Client: Here are the target, a WG repeat protein from Sphingobacterium composti, and the starting design, an 87-residue minibinder.

Target: MSEGLFRILDEDGLIGFANMNGKVIVSQRFTQVNSFRDGRAIFCQGCKVGSYLKFHDENARGELLQIIGRLQDTVIIQRKVRYGMINTKGDTVLQPIYDRIDDFKDSIALVYKDGRAFYIDRQGNEVAYDPKKHPNQKPLDPHISKRIKYIDSWESLLKD

Starting design: SMKEVRKKYKEVEEKFKEIKKYVETEDEKEELKEIKSEIQILLRFINKPNPSEEEQRLLIKGLELLLKIQKSFLKYLKIKQKMKKLQ

This is the structural model for those sequences.
């Protein structure tokens, strides 16, 4: 359940949210934004209008990019986009400064920013991994920064 | 198994051919081009000699994700075509 909020589009293809009664709760202003999960929705800054509408599944292409990265022993990040997070009122709760935000598990999420990978809490504070508190997360790879690869386009992955 | 990988790849190819029949606008052509690039990237790894068991699992997952992307795009295209016929 998307917290009783549905994505709605304006004439320019910008995305917002309405409730079950059709009342607009979050104005249409995002080029891409996920459905709400646990009171939060990830949005993109720098994404093109329209690519979101074609799929209605915002994790599939991003997840595919990560699979390709794993096939190359790399973490692939698109250079021109940043990710943030909003609450159900449309307030920004994580500013769009992250190259990638993974799903929250055990109240923390793995994020990538400026060549670093680290865990944050729901308020964006960096937190230490603890296997007792975070059994569904993994310890940070100490060499992860060497495996981060920034790309400008999918076409750049075809070059060797 | 690589038999399963190649079966999934065949499904991806067949879905791609189906999608091509419906693409008309420049935005849709751009999306088709992006899907083609994703297919070509995965094909490079499928053609790698002796992929490991882990690589085979990753390839199956990647192909499943690509089919999901293709199905979503095709759904959009078919709805668009139905709306044009109602004019």
């Amino acid at each position: 359940m998307s917290e009783g909020l549905f994505r709605i589009l304006d004439e320019d293809g910008l995305i917002g949210f309405a409730n079950m009664n059709g009342k607009v709760i979050v104005s249409q202003r995002f080029t891409q934004v996920n459905s709400f999960r646990d009171g939060r929705a990830i949005f993109c800054q720098g994404c093109k209008v329209g690519s979101y509408l074609k799929f209605h599944d915002e994790n599939a292409r991003g997840e595919l990019l990560q699979i390709i990265g794993r096939l190359q022993d790399t973490v692939i990040i698109q250079r021109k986009v940043r990710y943030g997070m909003i609450n159900t009122k449309g307030d920004t709760v994580l500013q769009p400064i992250y190259d990638r935000i993974d799903d929250f598990k055990d109240s923390i999420a793995l994020v990538y920013k400026d060549g670093r990978a680290f865990y944050i809490d729901r308020q964006g504070n960096e937190v230490a991994y603890d296997p007792k508190k975070h059994p569904n997360q993994k310890p940070l790879d100490p060499h992860i920064s060497k495996r981060i690869k920034y790309i400008d386009s999918w076409e750049s992955l075809l070059k060797d | 198994s690589m038999k399963e990988v190649r079966k999934k790849y065949k499904e991806v190819e067949e879905k791609f051919k189906e999608i091509k029949k419906y693409v008309e606008t420049e935005d849709e052509k751009e999306e088709l081009k992006e899907i083609k690039s994703e297919i070509q990237i995965l094909l490079r790894f499928i053609n790698k000699p002796n992929p490991s068991e882990e690589e085979q699992r990753l390839l199956i997952k990647g192909l499943e994700l690509l089919l999901k992307i293709q199905k979503s795009f095709l759904k959009y295209l078919k709805i668009k075509q139905k709306m044009k016929k109602l004019q």

How do they fit together?

Consultant: Every structure and outcome here is computed from modeled complexes, and none is measured. The binder lies against a mostly helical site. On its second helix, E31, E34 and E38 form salt bridges with target R61, while I41 rests against target I68, W154, L157 and L158. Its third helix runs along the target from F55 to L71, making largely nonpolar contacts.

Client: What does I69→E do, on the binder's third helix?

Consultant: Predicted affinity holds steady. Isoleucine rests on target A60 and R61. Glutamate forms a salt bridge with R61 and hydrogen bonds to target Y52 and H56, while binder E34 loses its packing on target W154. The polar gains may only offset the cost of taking a charge out of water.

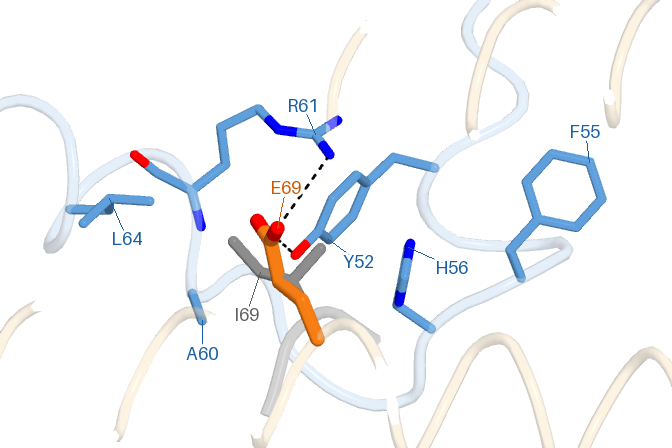
I69→E near target Y52, H56, A60 and R61, with the old side chain gray, the new one orange and target residues blue. These views use one predicted model apiece and draw its polar contacts as dashes; the text goes by what most predictions agree on, which may be fewer bonds.

Client: And I69→Q?

Consultant: This is predicted to be tolerated too, with no gain. Glutamine keeps the contact with target A60 and adds hydrogen bonds with H56 and R61, but binder E34 lets go of target W154. The position seems open to polar side chains, charged or neutral.

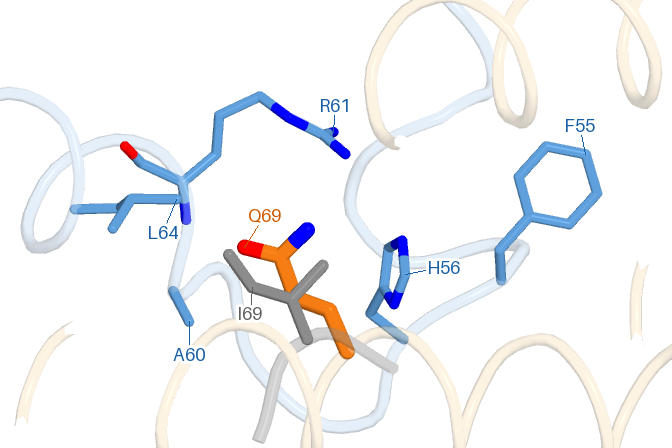
I69→Q beside target H56, A60 and R61.

Client: What about L59→M, on the same helix?

Consultant: The variant is expected to bind about as well as the starting design. Leucine lies against target L71, which the more flexible methionine only grazes. Other binder residues also cover L71, which may explain the indifference.

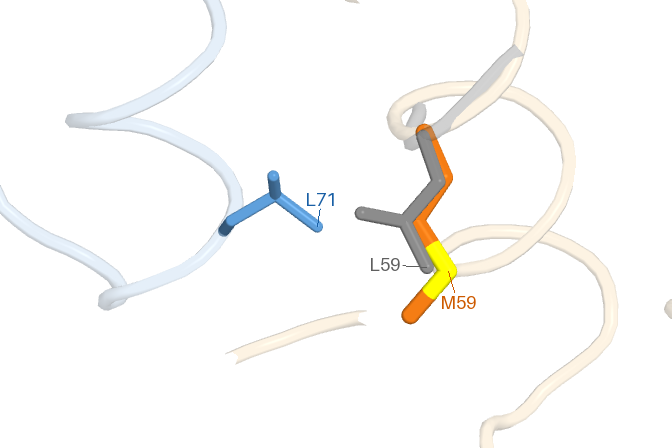
L59→M next to target L71.

Client: How does R44→H fare, on the second helix?

Consultant: Predicted affinity hardly moves. Arginine lies on target L158, hydrogen bonds to its backbone and pairs with D160, whereas the shorter histidine makes no lasting contact. Interactions with the target's chain end may simply contribute little.

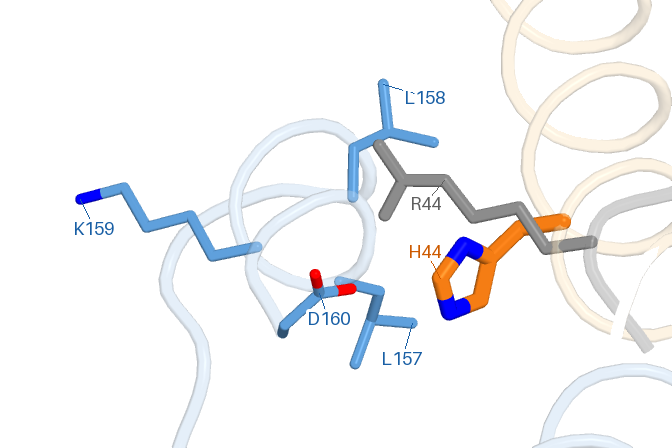
R44→H near target L158 and D160.

Client: And S37→N, also on the second helix?

Consultant: It is expected to leave affinity unchanged. Serine only brushes target E155 and L158. Asparagine settles against L158, but binder E34 loses its hold on target W154, so the changes may cancel.

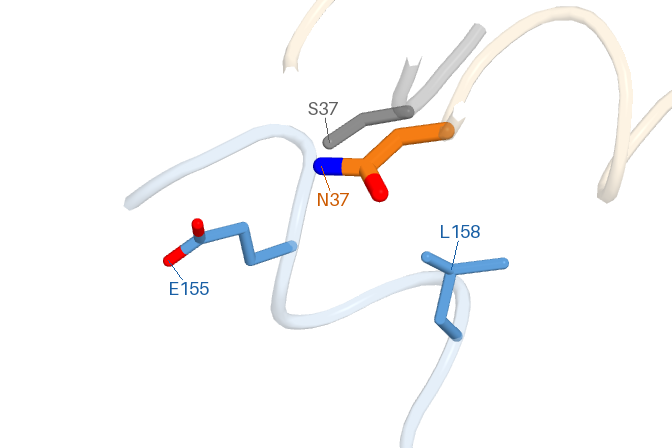
S37→N beside target E155 and L158.

Client: What happens with L58→A, on the third helix?

Consultant: The mutation is predicted to be tolerated. Leucine spans target I67, R70 and L71, while alanine reaches only L71, and binder E54 loses its salt bridge with target R70. The contacts don't explain why those losses cost nothing evident.

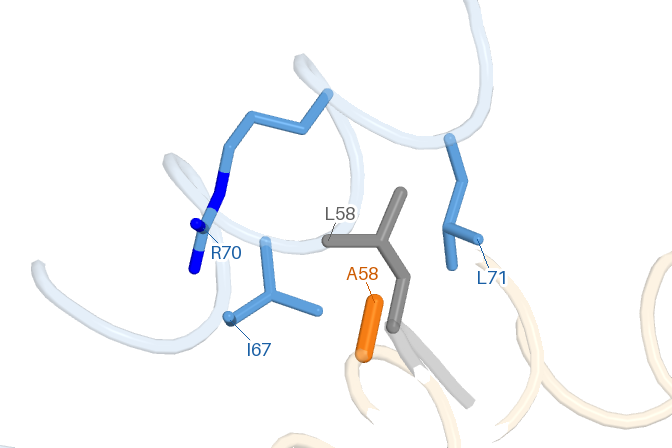
L58→A facing target I67, R70 and L71.

Client: What about E38→R, on the second helix?

Consultant: Predicted affinity falls sharply, and the variant has no reliable modeled position on the target. Glutamate pairs with target R61 and fits against L64 and W154. Arginine would probably put a bulkier, positive side chain beside R61, turning attraction into repulsion. The starting design remains the running best.

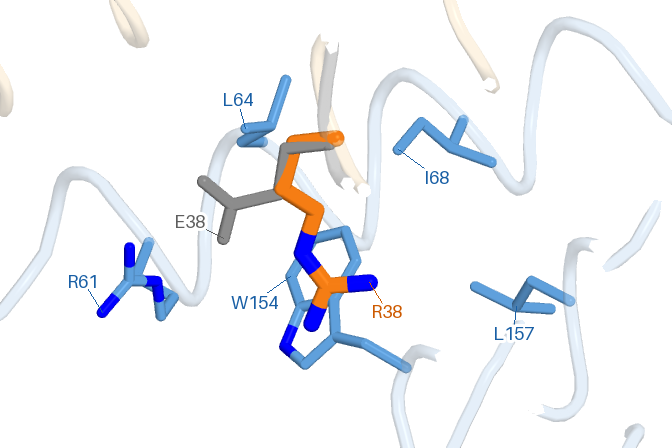
E38→R laid onto the earlier design's pose, near target R61, L64 and W154.

Client: And E31→L, earlier in that helix?

Consultant: Expected affinity stays level. Glutamate touches target F55 and pairs with R61, while leucine lies against target Y52 instead. This salt bridge looks dispensable, perhaps because other binder acids sit near R61.

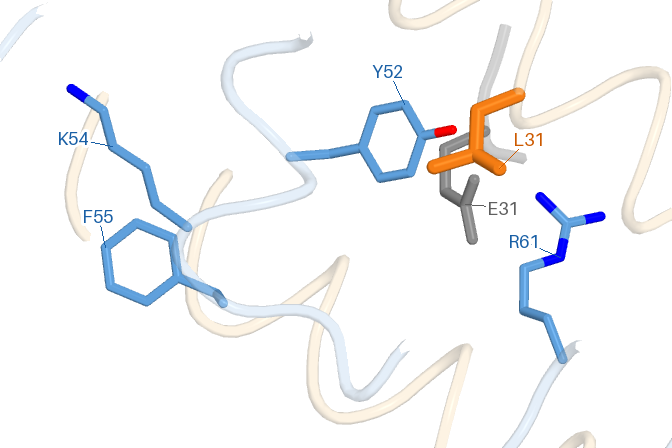
E31→L among target Y52, F55 and R61.

Client: What does S37→F do?

Consultant: It is expected to enhance affinity, and the variant becomes the running best. Where serine scarcely reaches the target, phenylalanine covers W154, E155 and L158, although binder E34 loses its hydrogen bond to W154. The large ring probably buries nonpolar surface that both serine and asparagine leave open.

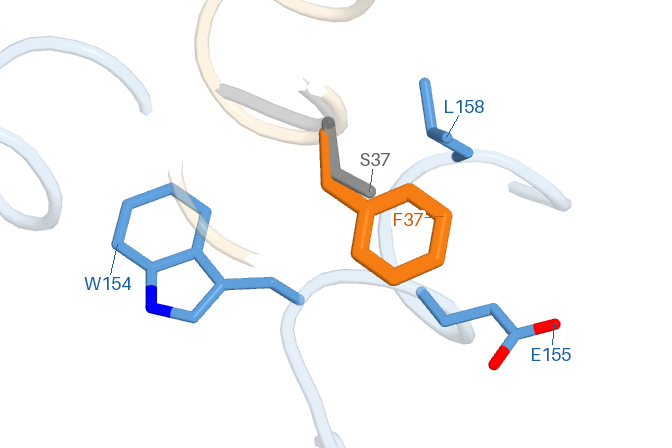
S37→F beside target W154, E155 and L158.

Client: With F37 carried forward, what about E34→P?

Consultant: This is predicted to be tolerated, without improvement. Glutamate rests on target W154, whereas proline makes only glancing contact with W154 and R61. Binder E28 and E31 leave target F55, and binder I79 meets it. Proline usually strains a helix, and the contacts don't show why no penalty appears.

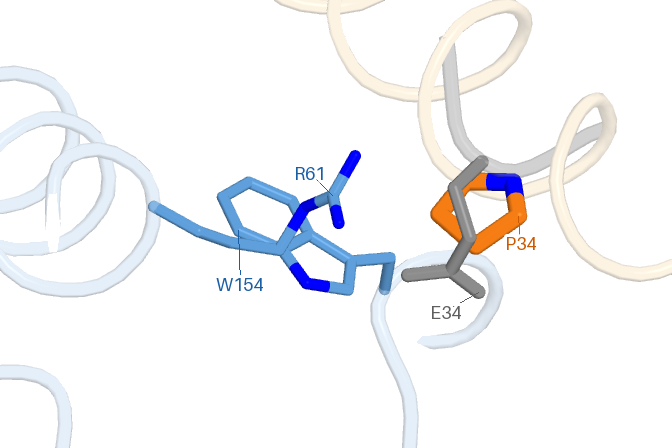
E34→P near target R61 and W154.

Client: And I69→L?

Consultant: Predicted affinity matches that of the running best. Isoleucine now touches target H56 as well as A60 and R61, and leucine keeps only A60 and R61. Together with the glutamate and glutamine variants, this suggests a permissive position.

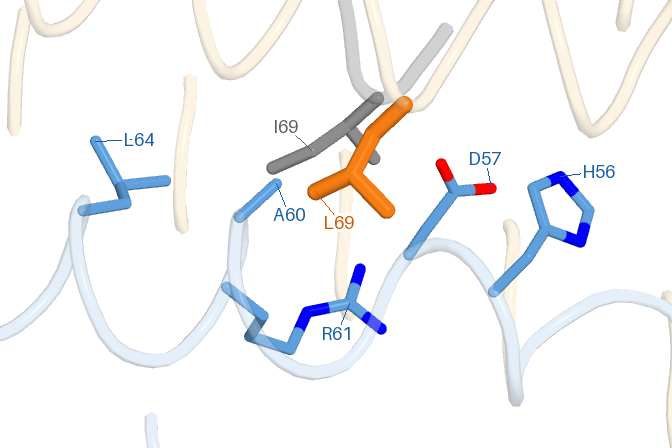
I69→L beside target H56, A60 and R61.

Client: How about F45→L, on the second helix?

Consultant: The variant is expected to be neither a stronger nor a weaker binder. Leucine preserves phenylalanine's contacts with target L71 and Q72 and also reaches I68. A nonpolar side chain seems sufficient here, with or without a ring.

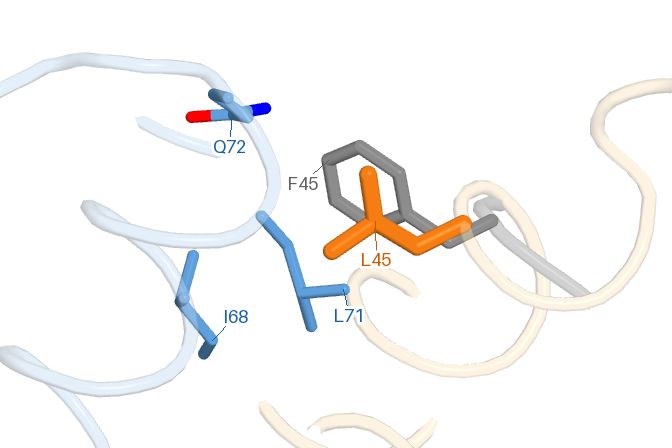
F45→L facing target I68, L71 and Q72.

Client: What does E31→D do?

Consultant: Predicted affinity rises, making this the new running best. Glutamate touches target F55, hydrogen bonds to H56 and pairs with R61. The shorter aspartate trades these for a hydrogen bond to target S51 and packing on Y52. Leucine also reaches Y52, in the earlier design and without benefit, so the bond to S51 may be the difference.

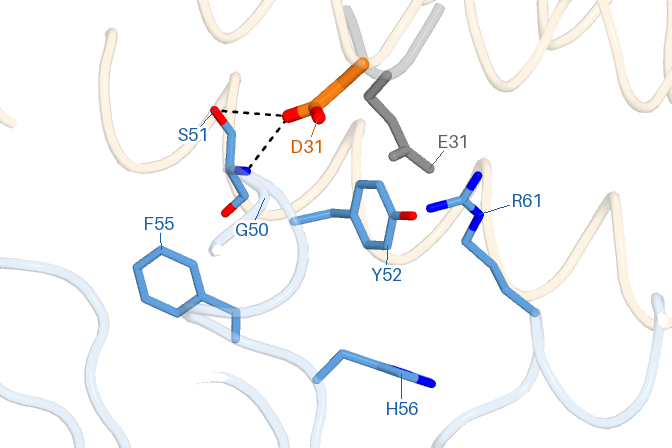
E31→D among target S51, Y52, F55, H56 and R61.

Client: Keeping D31 and F37, what about I41→K, on the second helix?

Consultant: That mutation is predicted to be damaging, so it is dropped. Isoleucine sits among target I68, W154, L157 and L158, but lysine retains only I68 and L158. Binder F37 also loses target W154, and binder Q40 loses L158. A charge in this greasy patch probably disrupts the surrounding fit.

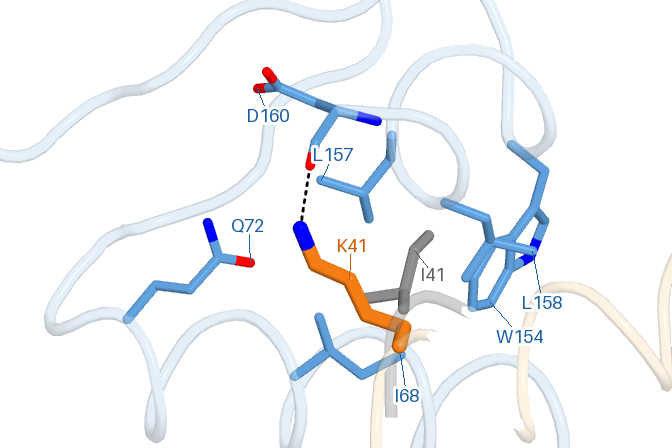
I41→K among target I68, W154, L157 and L158.

Client: And I41→V?

Consultant: No real change in affinity is predicted. Valine keeps all of isoleucine's partners, and binder L42 joins in against target I68. Nonpolar character seems to matter more here than the extra carbon.

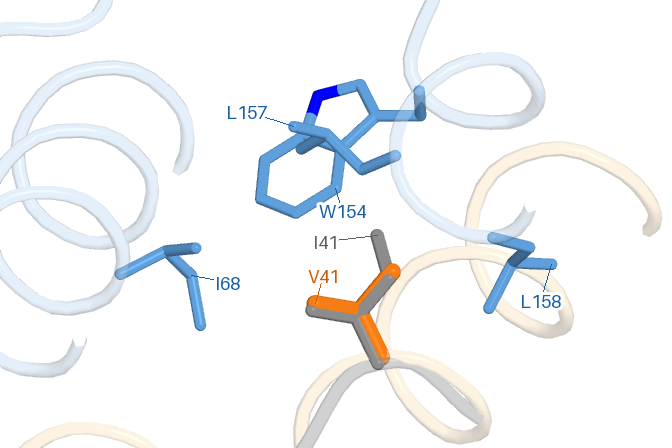
I41→V among target I68, W154, L157 and L158.

Client: What about R57→D, on the third helix?

Consultant: The charge reversal is predicted to be tolerated, with no advantage. Neither side chain makes lasting contact with the target, which probably explains it. Binder E54 loses its salt bridge with target R70, again at no apparent cost.

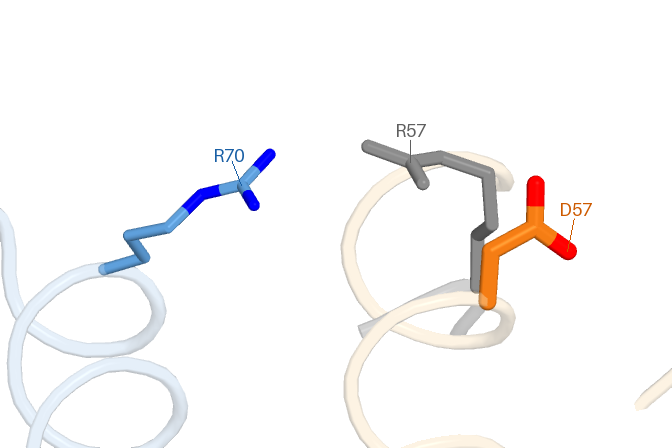
R57→D near target R70.

Client: Which design comes out best overall?

Consultant: The one carrying S37→F and E31→D. It is expected to be a stronger binder than the starting design, and its interface is modeled with confidence.

Final design: SMKEVRKKYKEVEEKFKEIKKYVETEDEKEDLKEIKFEIQILLRFINKPNPSEEEQRLLIKGLELLLKIQKSFLKYLKIKQKMKKLQ

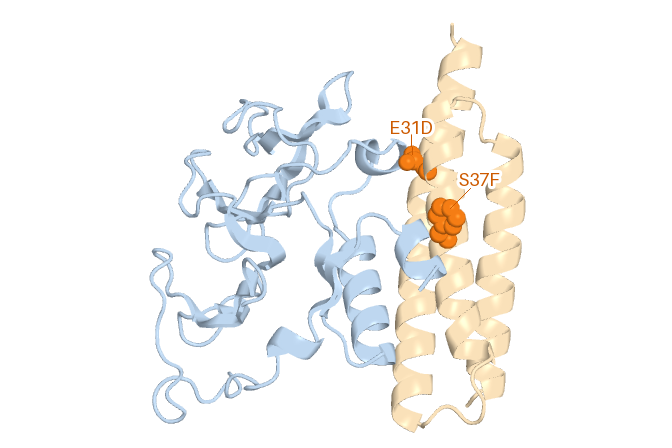
The whole final complex, with the target pale blue, the binder pale orange and side chains that differ from the start as orange spheres.

Client: So what does this target want from a binder?

Consultant: The predictions favor a second helix that covers the target's nonpolar patch around W154, L157, L158 and I68. On the binder, that means a large aromatic side chain at 37 and a branched nonpolar one, isoleucine or valine, at 41. They also favor glutamate at 38, paired with target R61, and a short aspartate at 31 that can hydrogen bond to target S51.

Binder positions 34, 44, 45, 57, 58, 59 and 69 accept the substitutions tried, one at a time, and extra hydrogen bonds at 69 bring no predicted gain. The thing to avoid is positive charge at the heart of the interface: lysine at 41 and, above all, arginine at 38.